Fitting a minibinder to the helical face of a YgjP-like metallopeptidase domain

An exposed patch of leucines, isoleucines and phenylalanines with charged residues around its rim poses two chemical problems at once. A binder has to cover the greasy middle with side chains of suitable shape, and it has to accommodate charges that are otherwise comfortable in water. Here the patch belongs to a YgjP-like metallopeptidase domain-containing protein from Bacteria candidate phyla, and the binder is a 75-residue helical minibinder that meets it with its first and third helices. Nothing is tested at the bench, so every structure and every effect on binding is a model's prediction.

Target sequence: MKRQTERFFCTYASVYQKTVVCQKTGIIICVTQSLFIRLLKFRRKSPKDYLRCKEAARDLVLTRLNYFNSFYSFTWNRIAIKNTTRRWGSCSKKRNLNFCYKVVLLDPGLADYIIVHELCHLGQFNHSAKYWELVARAIPDYKKQRLQLKAMSISRRYS

Starting binder sequence: MKGMLKLAYEMLEDFIDYLIRKSDNKKYRRKIRKLKKKLKRYYKDKSLSIEEKLLLFEQIFDEIDQAREEEAKAA

Here is the predicted structure of the unmutated complex.
């Protein structure tokens, strides 16, 4: 059952129906992430990568934040896309959410985990048991992505 | 969603340019150049929605892949 649900997350019909508010948005995200994954090994690194990816990363982050926030009804101050090698994301006490532009080039499950990780800090600042209960509400299998992300360097996969 | 469309276009364009530079096969390069023109035409077509453009981009990628496999077999 979990694998069928994960497969349907990447299919147009499954993702599309679950995001209800705009069918077009679900198709756009699913198709573009599929294309990015297929094209990633052919992409040449460029000093302009941040500028080229920034708008797409913002589109992805805003769309997925709004989708996942249906589970929580949090509010945030502002969202920024950063050119950084330190963190995939952060949430300040002032409710400013920051994300590395490279999230748009990640596998959909990892990108969603990073987005939910920062979103849930709007409800629980520390990584307490309550915090992980919030994360599990949106991503019940979050431990898989957490482990996978620990194995990664933010810049490593693009060298 | 215009950002995602633009990035998809630019990544496909980069891929196509790479393939043209890599190959000495005149017939193959001509076929790939035609696909580049088709990609640009779809991207600039104001009658197409963002999702329609992206589905056409996916079809162009599949056509590129098929051409790559055919060129590899001829070598």
């Amino acid at each position: 059952m979990k694998r069928q649900t994960e497969r349907f997350f990447c299919t147009y019909a499954s993702v599309y129906q679950k995001t209800v508010v705009c069918q077009k948005t679900g198709i756009i995200i699913c198709v573009t992430q599929s294309l990015f994954i297929r094209l990633l090994k052919f992409r040449r690194k460029s000093p302009k990568d941040y500028l080229r990816c920034k708008e797409a990363a913002r589109d992805l982050v805003l769309t997925r934040l709004n989708y996942f926030n249906s589970f929580y009804s949090f509010t945030w101050n502002r969202i920024a896309i950063k050119n950084t090698t330190r963190r995939w994301g952060s949430c300040s006490k002032k409710r400013n959410l920051n994300f590395c532009y490279k999230v748009v080039l990640l596998d959909p499950g990892l990108a969603d985990y990073i987005i939910v990780h920062e979103l849930c800090h709007l409800g629980q600042f520390n990584h307490s048991a309550k915090y992980w209960e919030l994360v599990a509400r949106a991503i019940p299998d979050y431990k898989k992505q957490r482990l996978q992300l620990k194995a990664m360097s933010i810049s490593r996969r693009y060298s | 969603m215009k950002g995602m469309l633009k990035l998809a276009y630019e990544m496909l364009e980069d891929f196509i340019d790479y393939l043209i530079r890599k190959s000495d096969n005149k017939k193959y390069r001509r076929k790939i150049r035609k696909l580049k023109k088709k990609l640009k035409r779809y991207y600039k077509d104001k009658s197409l929605s963002i999702e329609e453009k992206l589905l056409l981009f996916e079809q162009i990628f599949d056509e590129i892949d098929q051409a790559r496999e055919e060129e590899a077999k001829a070598a």

Every swap is made in the binder, on the best design so far, which at the outset is the starting design.

Trial 1 combines K6E and L54Y. Binder K6 only grazes target E55, while L54, on the third helix, rests against target I28, V31 and T32. Think of the pair as a predicted downgrade to binding. E6 grazes target R52, Y54 lies against target T32 and L35, and the binder shifts, pulling its M1 away from target I28, I29 and D59. Tyrosine may be too bulky for the leucine's place, though K6E could share the blame.

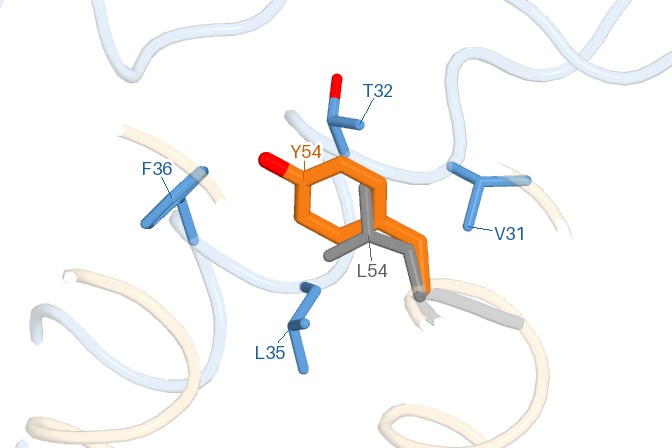
L54Y near target V31, T32, L35 and F36, with the old binder laid onto the new pose, the old side chain gray, the new one orange and target residues blue. Throughout, dashed lines are the polar contacts of just the one model drawn; the text follows the consensus of the predictions, so the two can differ.

Trial 2 tries E10R and L54F. Binder E10 forms a salt bridge with target R52, and L54 sits as before. The computed verdict on this variant is an impaired binder. R10 puts a positive charge beside R52, and F54 gives up target I28 and V31 while reaching L35, much as the tyrosine does. Charge repulsion and a poorly fitting ring are both plausible causes.

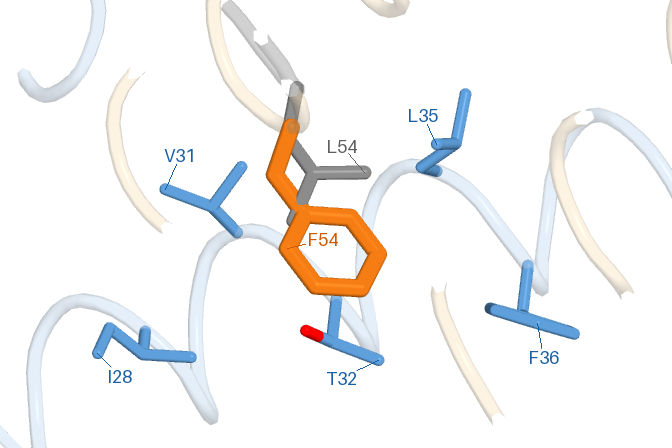
L54F near target I28, V31, T32, L35 and F36.

Trial 3 makes M1Y and E10Y. Binder M1 touches target I28, I29, D59 and T63 and hydrogen-bonds to D59 through its backbone, while E10 pairs with target R52. On evaluation, this binder is predicted to bind about as strongly as the best design so far. Y1 hydrogen-bonds to target T25 and T63, Y10 leans on R52, and binder K6 finds a salt bridge with target E55. These gains may offset the losses, and neither swap is kept.

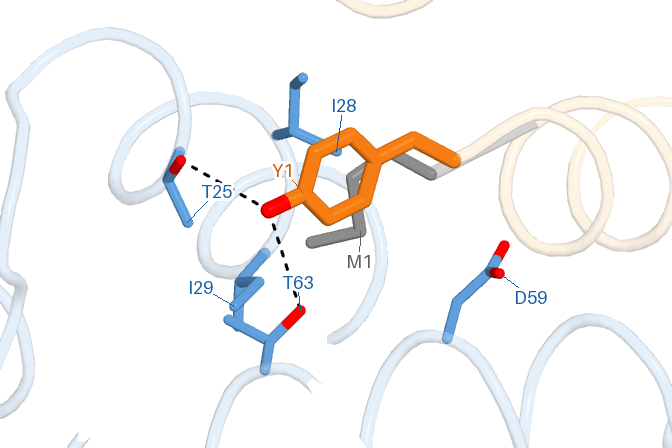
M1Y near target T25, I28, I29, D59 and T63.

Trial 4 is F15L alone. Binder F15, on the first helix, lies against target L39 and F42. Honestly, the mutant looks like a large improvement in the prediction. L15 touches the same residues, while binder K2 gains a backbone hydrogen bond to target D59 and binder L7 reaches target R52. A smaller, more adaptable hydrophobe probably lets the whole helix settle better. F15L is carried forward.

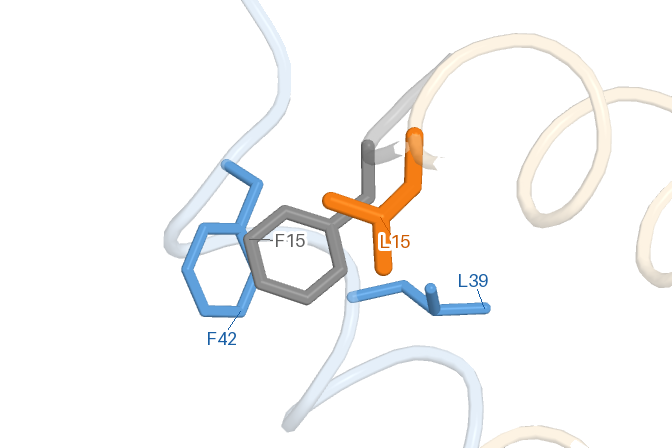
F15L beside target L39 and F42.

Trial 5 is E51Q, which removes a charge from a third-helix residue resting on target I28. The binder with this swap is a far weaker predicted hit than the best design so far. Q51 touches target F9, K24 and I28 and hydrogen-bonds to the K24 backbone, so the contacts do not explain the drop. The negative charge may matter near K24, with which E51 forms a salt bridge in the starting design.

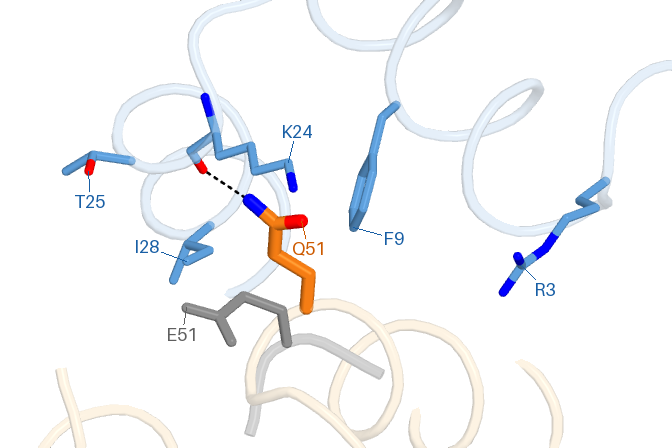
E51Q among target R3, F9, K24, T25 and I28.

Trial 6 pairs D14Y with L54Y. Binder D14 is salt-bridged to target R52, and L54 now touches target I28. Introduced together, the swaps are predicted to impair binding severely. The model cannot place the binder reliably, so there are no new contacts to read. Losing an acid and forcing in large rings could each contribute.

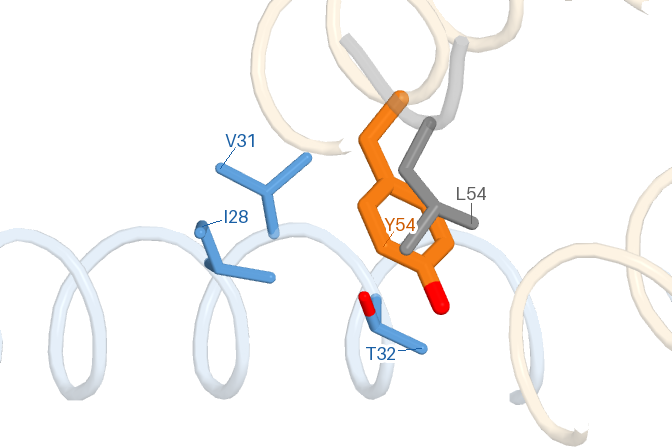
L54Y near target I28, V31 and T32.

Trial 7 makes L12Q and D14G. Binder L12 lies against target L39, and D14 pairs with target R52. Think of these swaps as a downgrade to modelled binding. Q12 still touches L39, but G14 has no lasting contact, and binder E10 also lets go of R52. Leaving that arginine unpaired is a likely cost, although glycine also tends to loosen a helix and glutamine is a poorer partner for leucine.

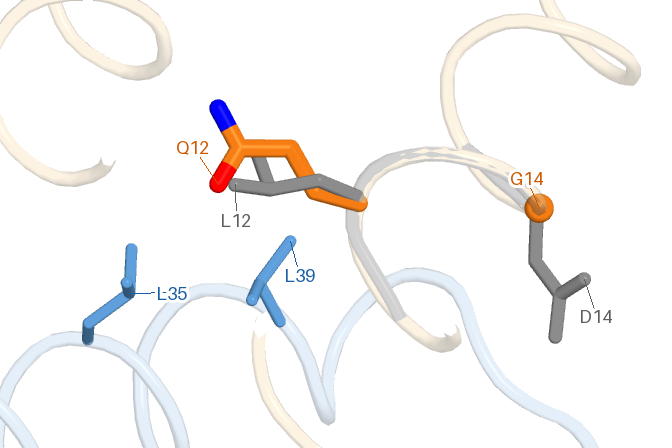
L12Q and D14G with target L35 and L39, the old binder laid onto the new pose.

Trial 8 makes E10H and D14S, replacing both binder acids that pair with target R52. The predicted verdict is a badly impaired binder. H10 rests on R52 and hydrogen-bonds to it, while S14 hydrogen-bonds to target R43. Neutral hydrogen bonds appear to be a poor substitute for charge pairing here, and binder K2 also loses its hold on target D59.

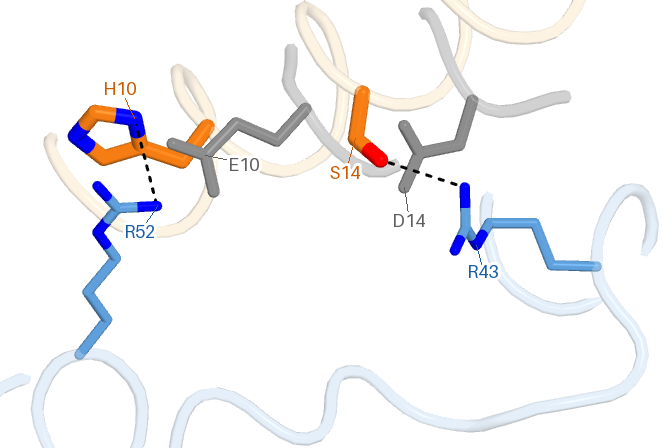
E10H and D14S with target R43 and R52.

Trial 9 is F61L alone. Binder F61, on the third helix, spans target L35, R38, L39 and F42. This binder evaluates as far weaker in predicted binding than the best design so far. L61 keeps L35, R38 and L39 but no longer reaches F42, and binder L54 slips off target I28. The substitution that helps at binder position 15 hurts here, probably because this broad space needs the ring to fill it.

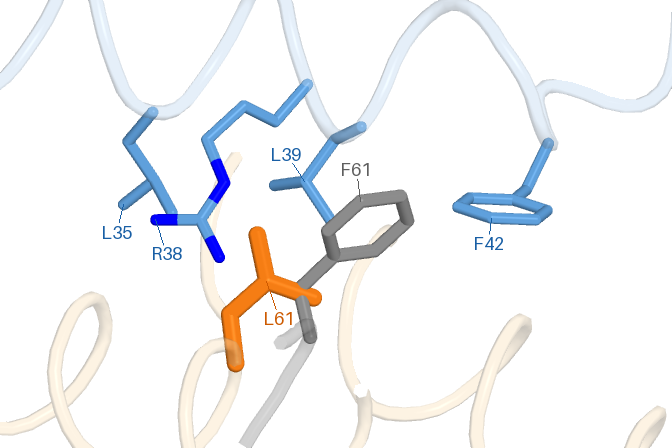
F61L among target L35, R38, L39 and F42.

Trial 10 is D62T, at a binder residue salt-bridged to target R38. Honestly, the mutant looks like a wash in the model. T62 makes no persistent contact with the target, so this bridge seems dispensable, perhaps because binder E58 also pairs with R38. The swap is not kept.

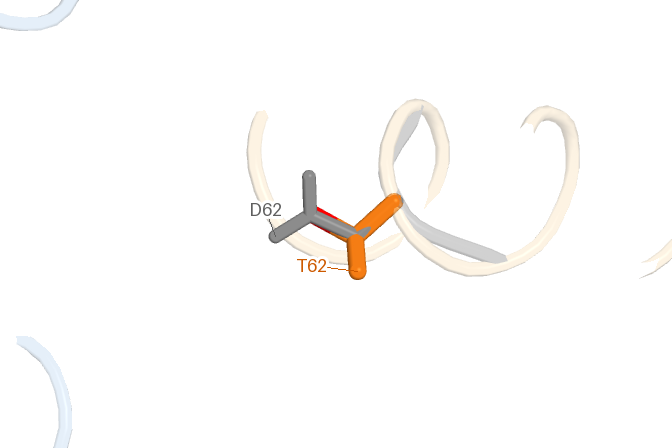
D62T, with the old binder laid onto the new pose and no target residue close enough to draw.

Trial 11 combines L7I and L12M. Binder L7 nestles among target F36, R52, C53 and A56, and L12 touches target L39. The binder with both swaps is a weaker computed hit than the best design so far. M12 keeps L39, but I7 loses F36 and A56, and the binder moves, breaking the backbone hydrogen bonds from its M1 and K2 to target D59. Isoleucine branches close to the backbone and may fit less well, though the swaps are not tested separately.

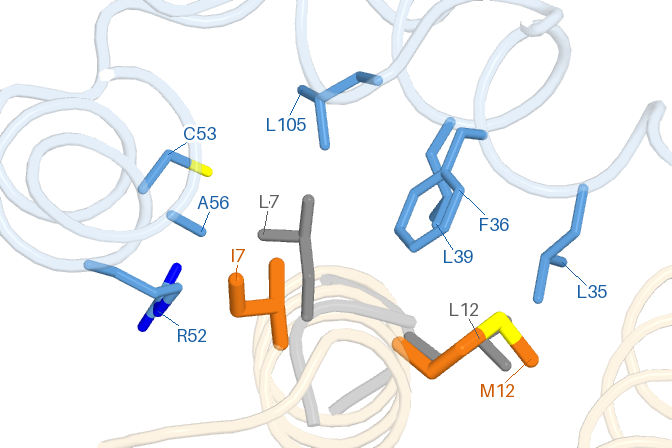
L7I and L12M near target F36, L39, R52, C53 and A56, the old binder laid onto the new pose.

Trial 12 makes S47L and R68M. Binder S47 sits in a loop with no regular target contact, and R68 lies against target F42. When introduced, the swaps have essentially no predicted effect on binding. L47 stays out of the interface and M68 still touches F42, which suggests that this contact needs a long side chain more than a charge. Neither is kept.

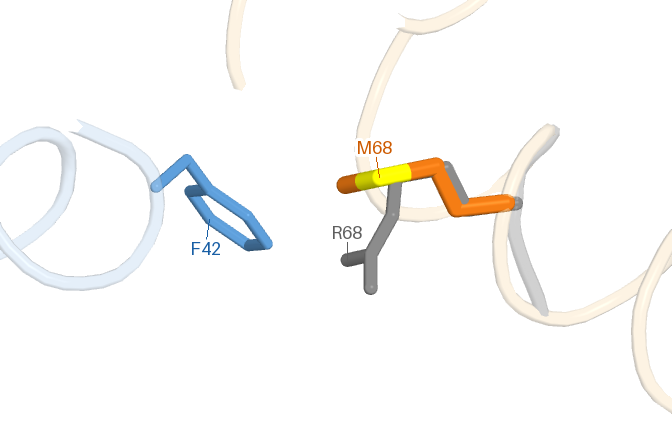
R68M beside target F42, the old binder laid onto the new pose.

Trial 13 makes E58D and Q59E. Binder E58 touches target V31 and forms a salt bridge with target R38, while binder Q59 has no stable contact. Think of the pair as an upgrade to predicted binding. D58 keeps the same partners and binder E59 gains none, so the contacts leave the gain unexplained. A shorter acid may hold R38 with less lost flexibility, or the added negative charge may suit this basic target. Both swaps are carried forward.

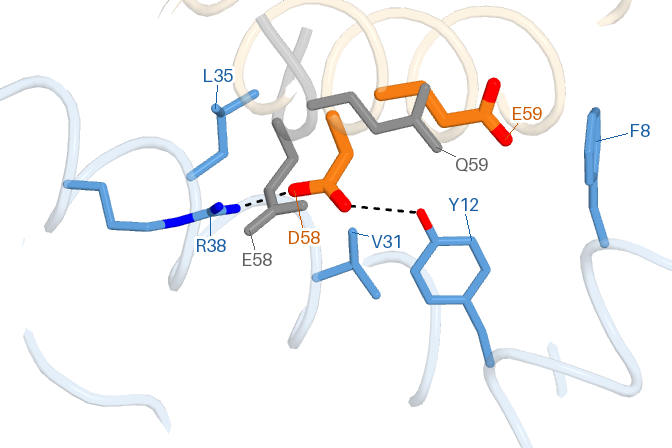
E58D and Q59E near target F8, Y12, V31, L35 and R38.

Trial 14 makes E10D and M11I. Binder E10 pairs with target R52, and M11 reaches across target F36, L39 and L40. The model's verdict is a severely impaired binder, with no trustworthy placement on the target. Both swaps shorten the reach of a side chain and favor a helix less, so either could be responsible.

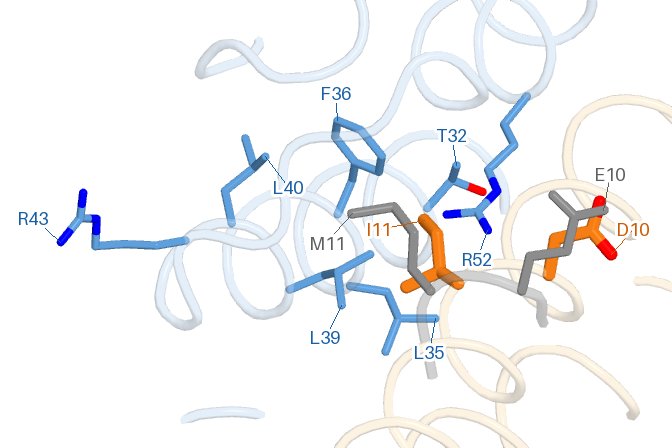
M11I and E10D near target F36, L39, L40, R43 and R52.

Trial 15 combines Y18M and D62F. Binder Y18 makes no steady contact, and D62 is salt-bridged to target R38. Once evaluated, this binder is expected to bind more strongly than the best design so far. M18 reaches target F42, while F62 gives up the bridge without finding a lasting partner. Extra hydrophobic cover for F42 is a plausible reason, and D62T has already suggested that the bridge can be spared, but neither swap can take sole credit. Both are carried forward.

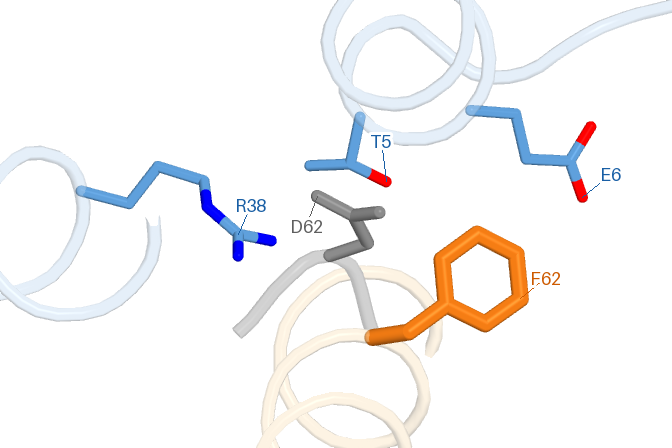
D62F near target T5, E6 and R38.

Trial 16 makes M11L and K73R. Binder M11 touches target F36, L39, L40 and R43, and K73 has no settled contact. Honestly, the predicted result looks like a wash. L11 keeps all those partners except L40, and R73 stays clear of the target. Leucine seems an adequate stand-in for methionine here, but the swaps are not kept.

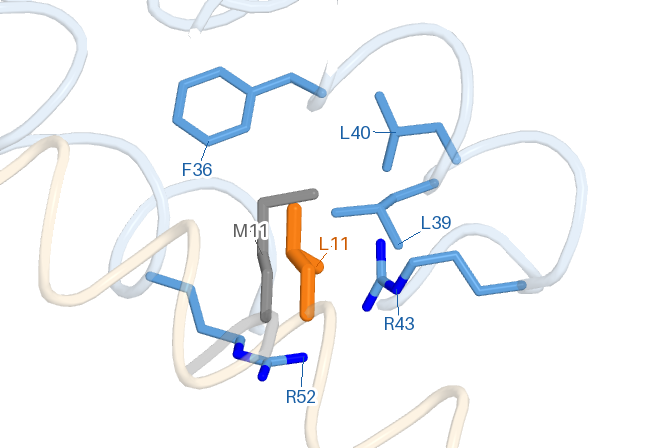
M11L among target F36, L39, L40, R43 and R52.

Trial 17 makes L15V and K73F. Binder L15 rests on target L39 and F42, while K73 lies outside the interface. The binder with these swaps is a weaker predicted hit than the best design so far. V15 keeps both partners and F73 finds none, but binder M11 loses touch with target R43. Valine may be too short or too unfavorable in a helix, making leucine the best fit tried at this position, though K73F could contribute.

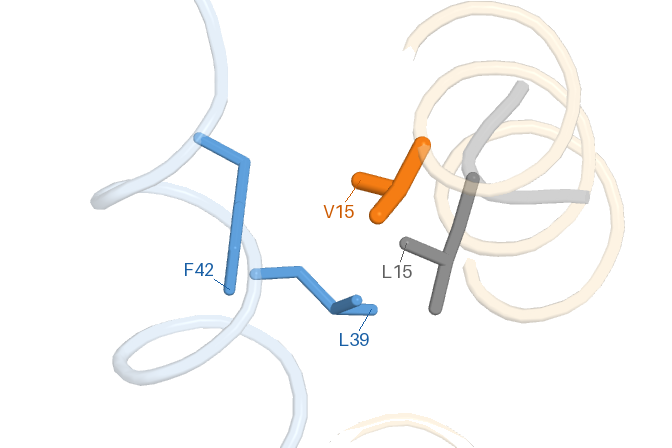
L15V beside target L39 and F42.

Trial 18 pairs G3E with E10Y. Binder G3 hydrogen-bonds through its backbone to target D59, and E10 pairs with target R52. When introduced, the swaps sharply impair modelled binding. E3 keeps its backbone bond but presses against target E55, A56 and D59, and Y10 leans on and hydrogen-bonds to R52. Binder M4 loses D59, and binder D14 loses R52. Since E10Y is tolerated alongside M1Y, an acid crowded among target acids is the likelier culprit, although the surrounding design has changed since then.

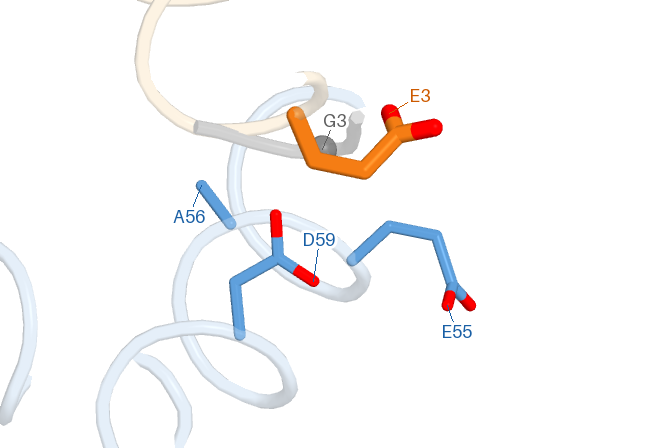
G3E near target E55, A56 and D59.

Trial 19 makes G3A and M4Q. Both binder residues hydrogen-bond to target D59 through the backbone, and the M4 side chain lies among target I29, T32, F36, A56 and D59. Think of the pair as a major downgrade to predicted binding, with no dependable pose to inspect. A polar amide probably suits this largely greasy pocket poorly, and even a methyl group at binder position 3 may crowd the approach.

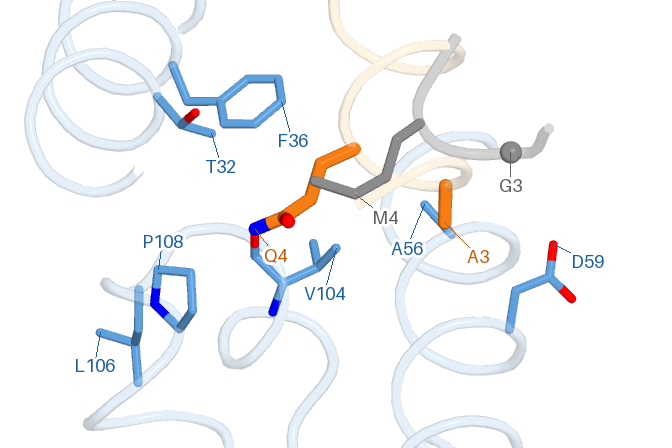
M4Q and G3A near target T32, F36, A56, D59 and V104.

The best design overall comes from trial 15 and carries F15L, Y18M, E58D, Q59E and D62F. It is predicted to bind far better than the starting design, and its interface is modelled with confidence.

Final binder sequence: MKGMLKLAYEMLEDLIDMLIRKSDNKKYRRKIRKLKKKLKRYYKDKSLSIEEKLLLFDEIFFEIDQAREEEAKAA

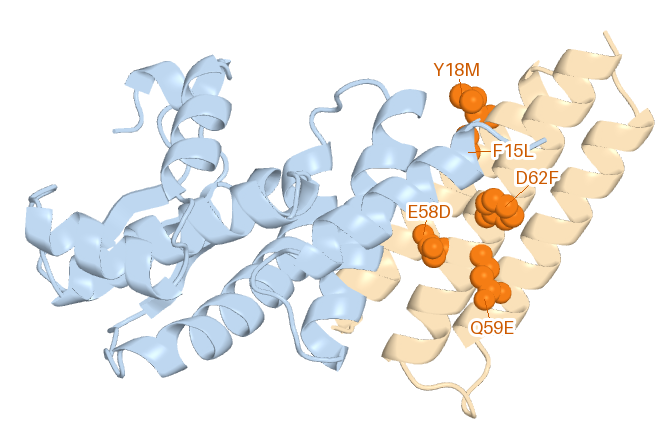
The whole final complex, with the target pale blue, the binder pale orange and side chains that differ from the start as orange spheres.

For this target, the predictions favor a binder whose first four residues offer backbone hydrogen bonds to target D59, with glycine at binder position 3. Behind that anchor they favor a hydrophobic stripe over target F36, L39 and F42: methionine at binder position 4, leucine at 7, 12 and 15, methionine or leucine at 11, and perhaps methionine at 18. On the third helix they favor leucine at 54 and phenylalanine at 61. Acids are preferred at binder positions 10 and 14 for target R52, at 58 for target R38, and at 51, while the acid at 62 is optional.

The clearest things to avoid, each seen in a single swap, are phenylalanine at binder position 15, leucine at 61 and glutamine at 51. Paired swaps also argue, less firmly, against rings at 54, beta-branched residues at 7, 11 or 15, a polar residue at 4, an acid at 3, and leaving target R52 without a negative partner. Throughout, a side chain's shape and charge seem to matter more to predicted binding than how many neighbors it touches.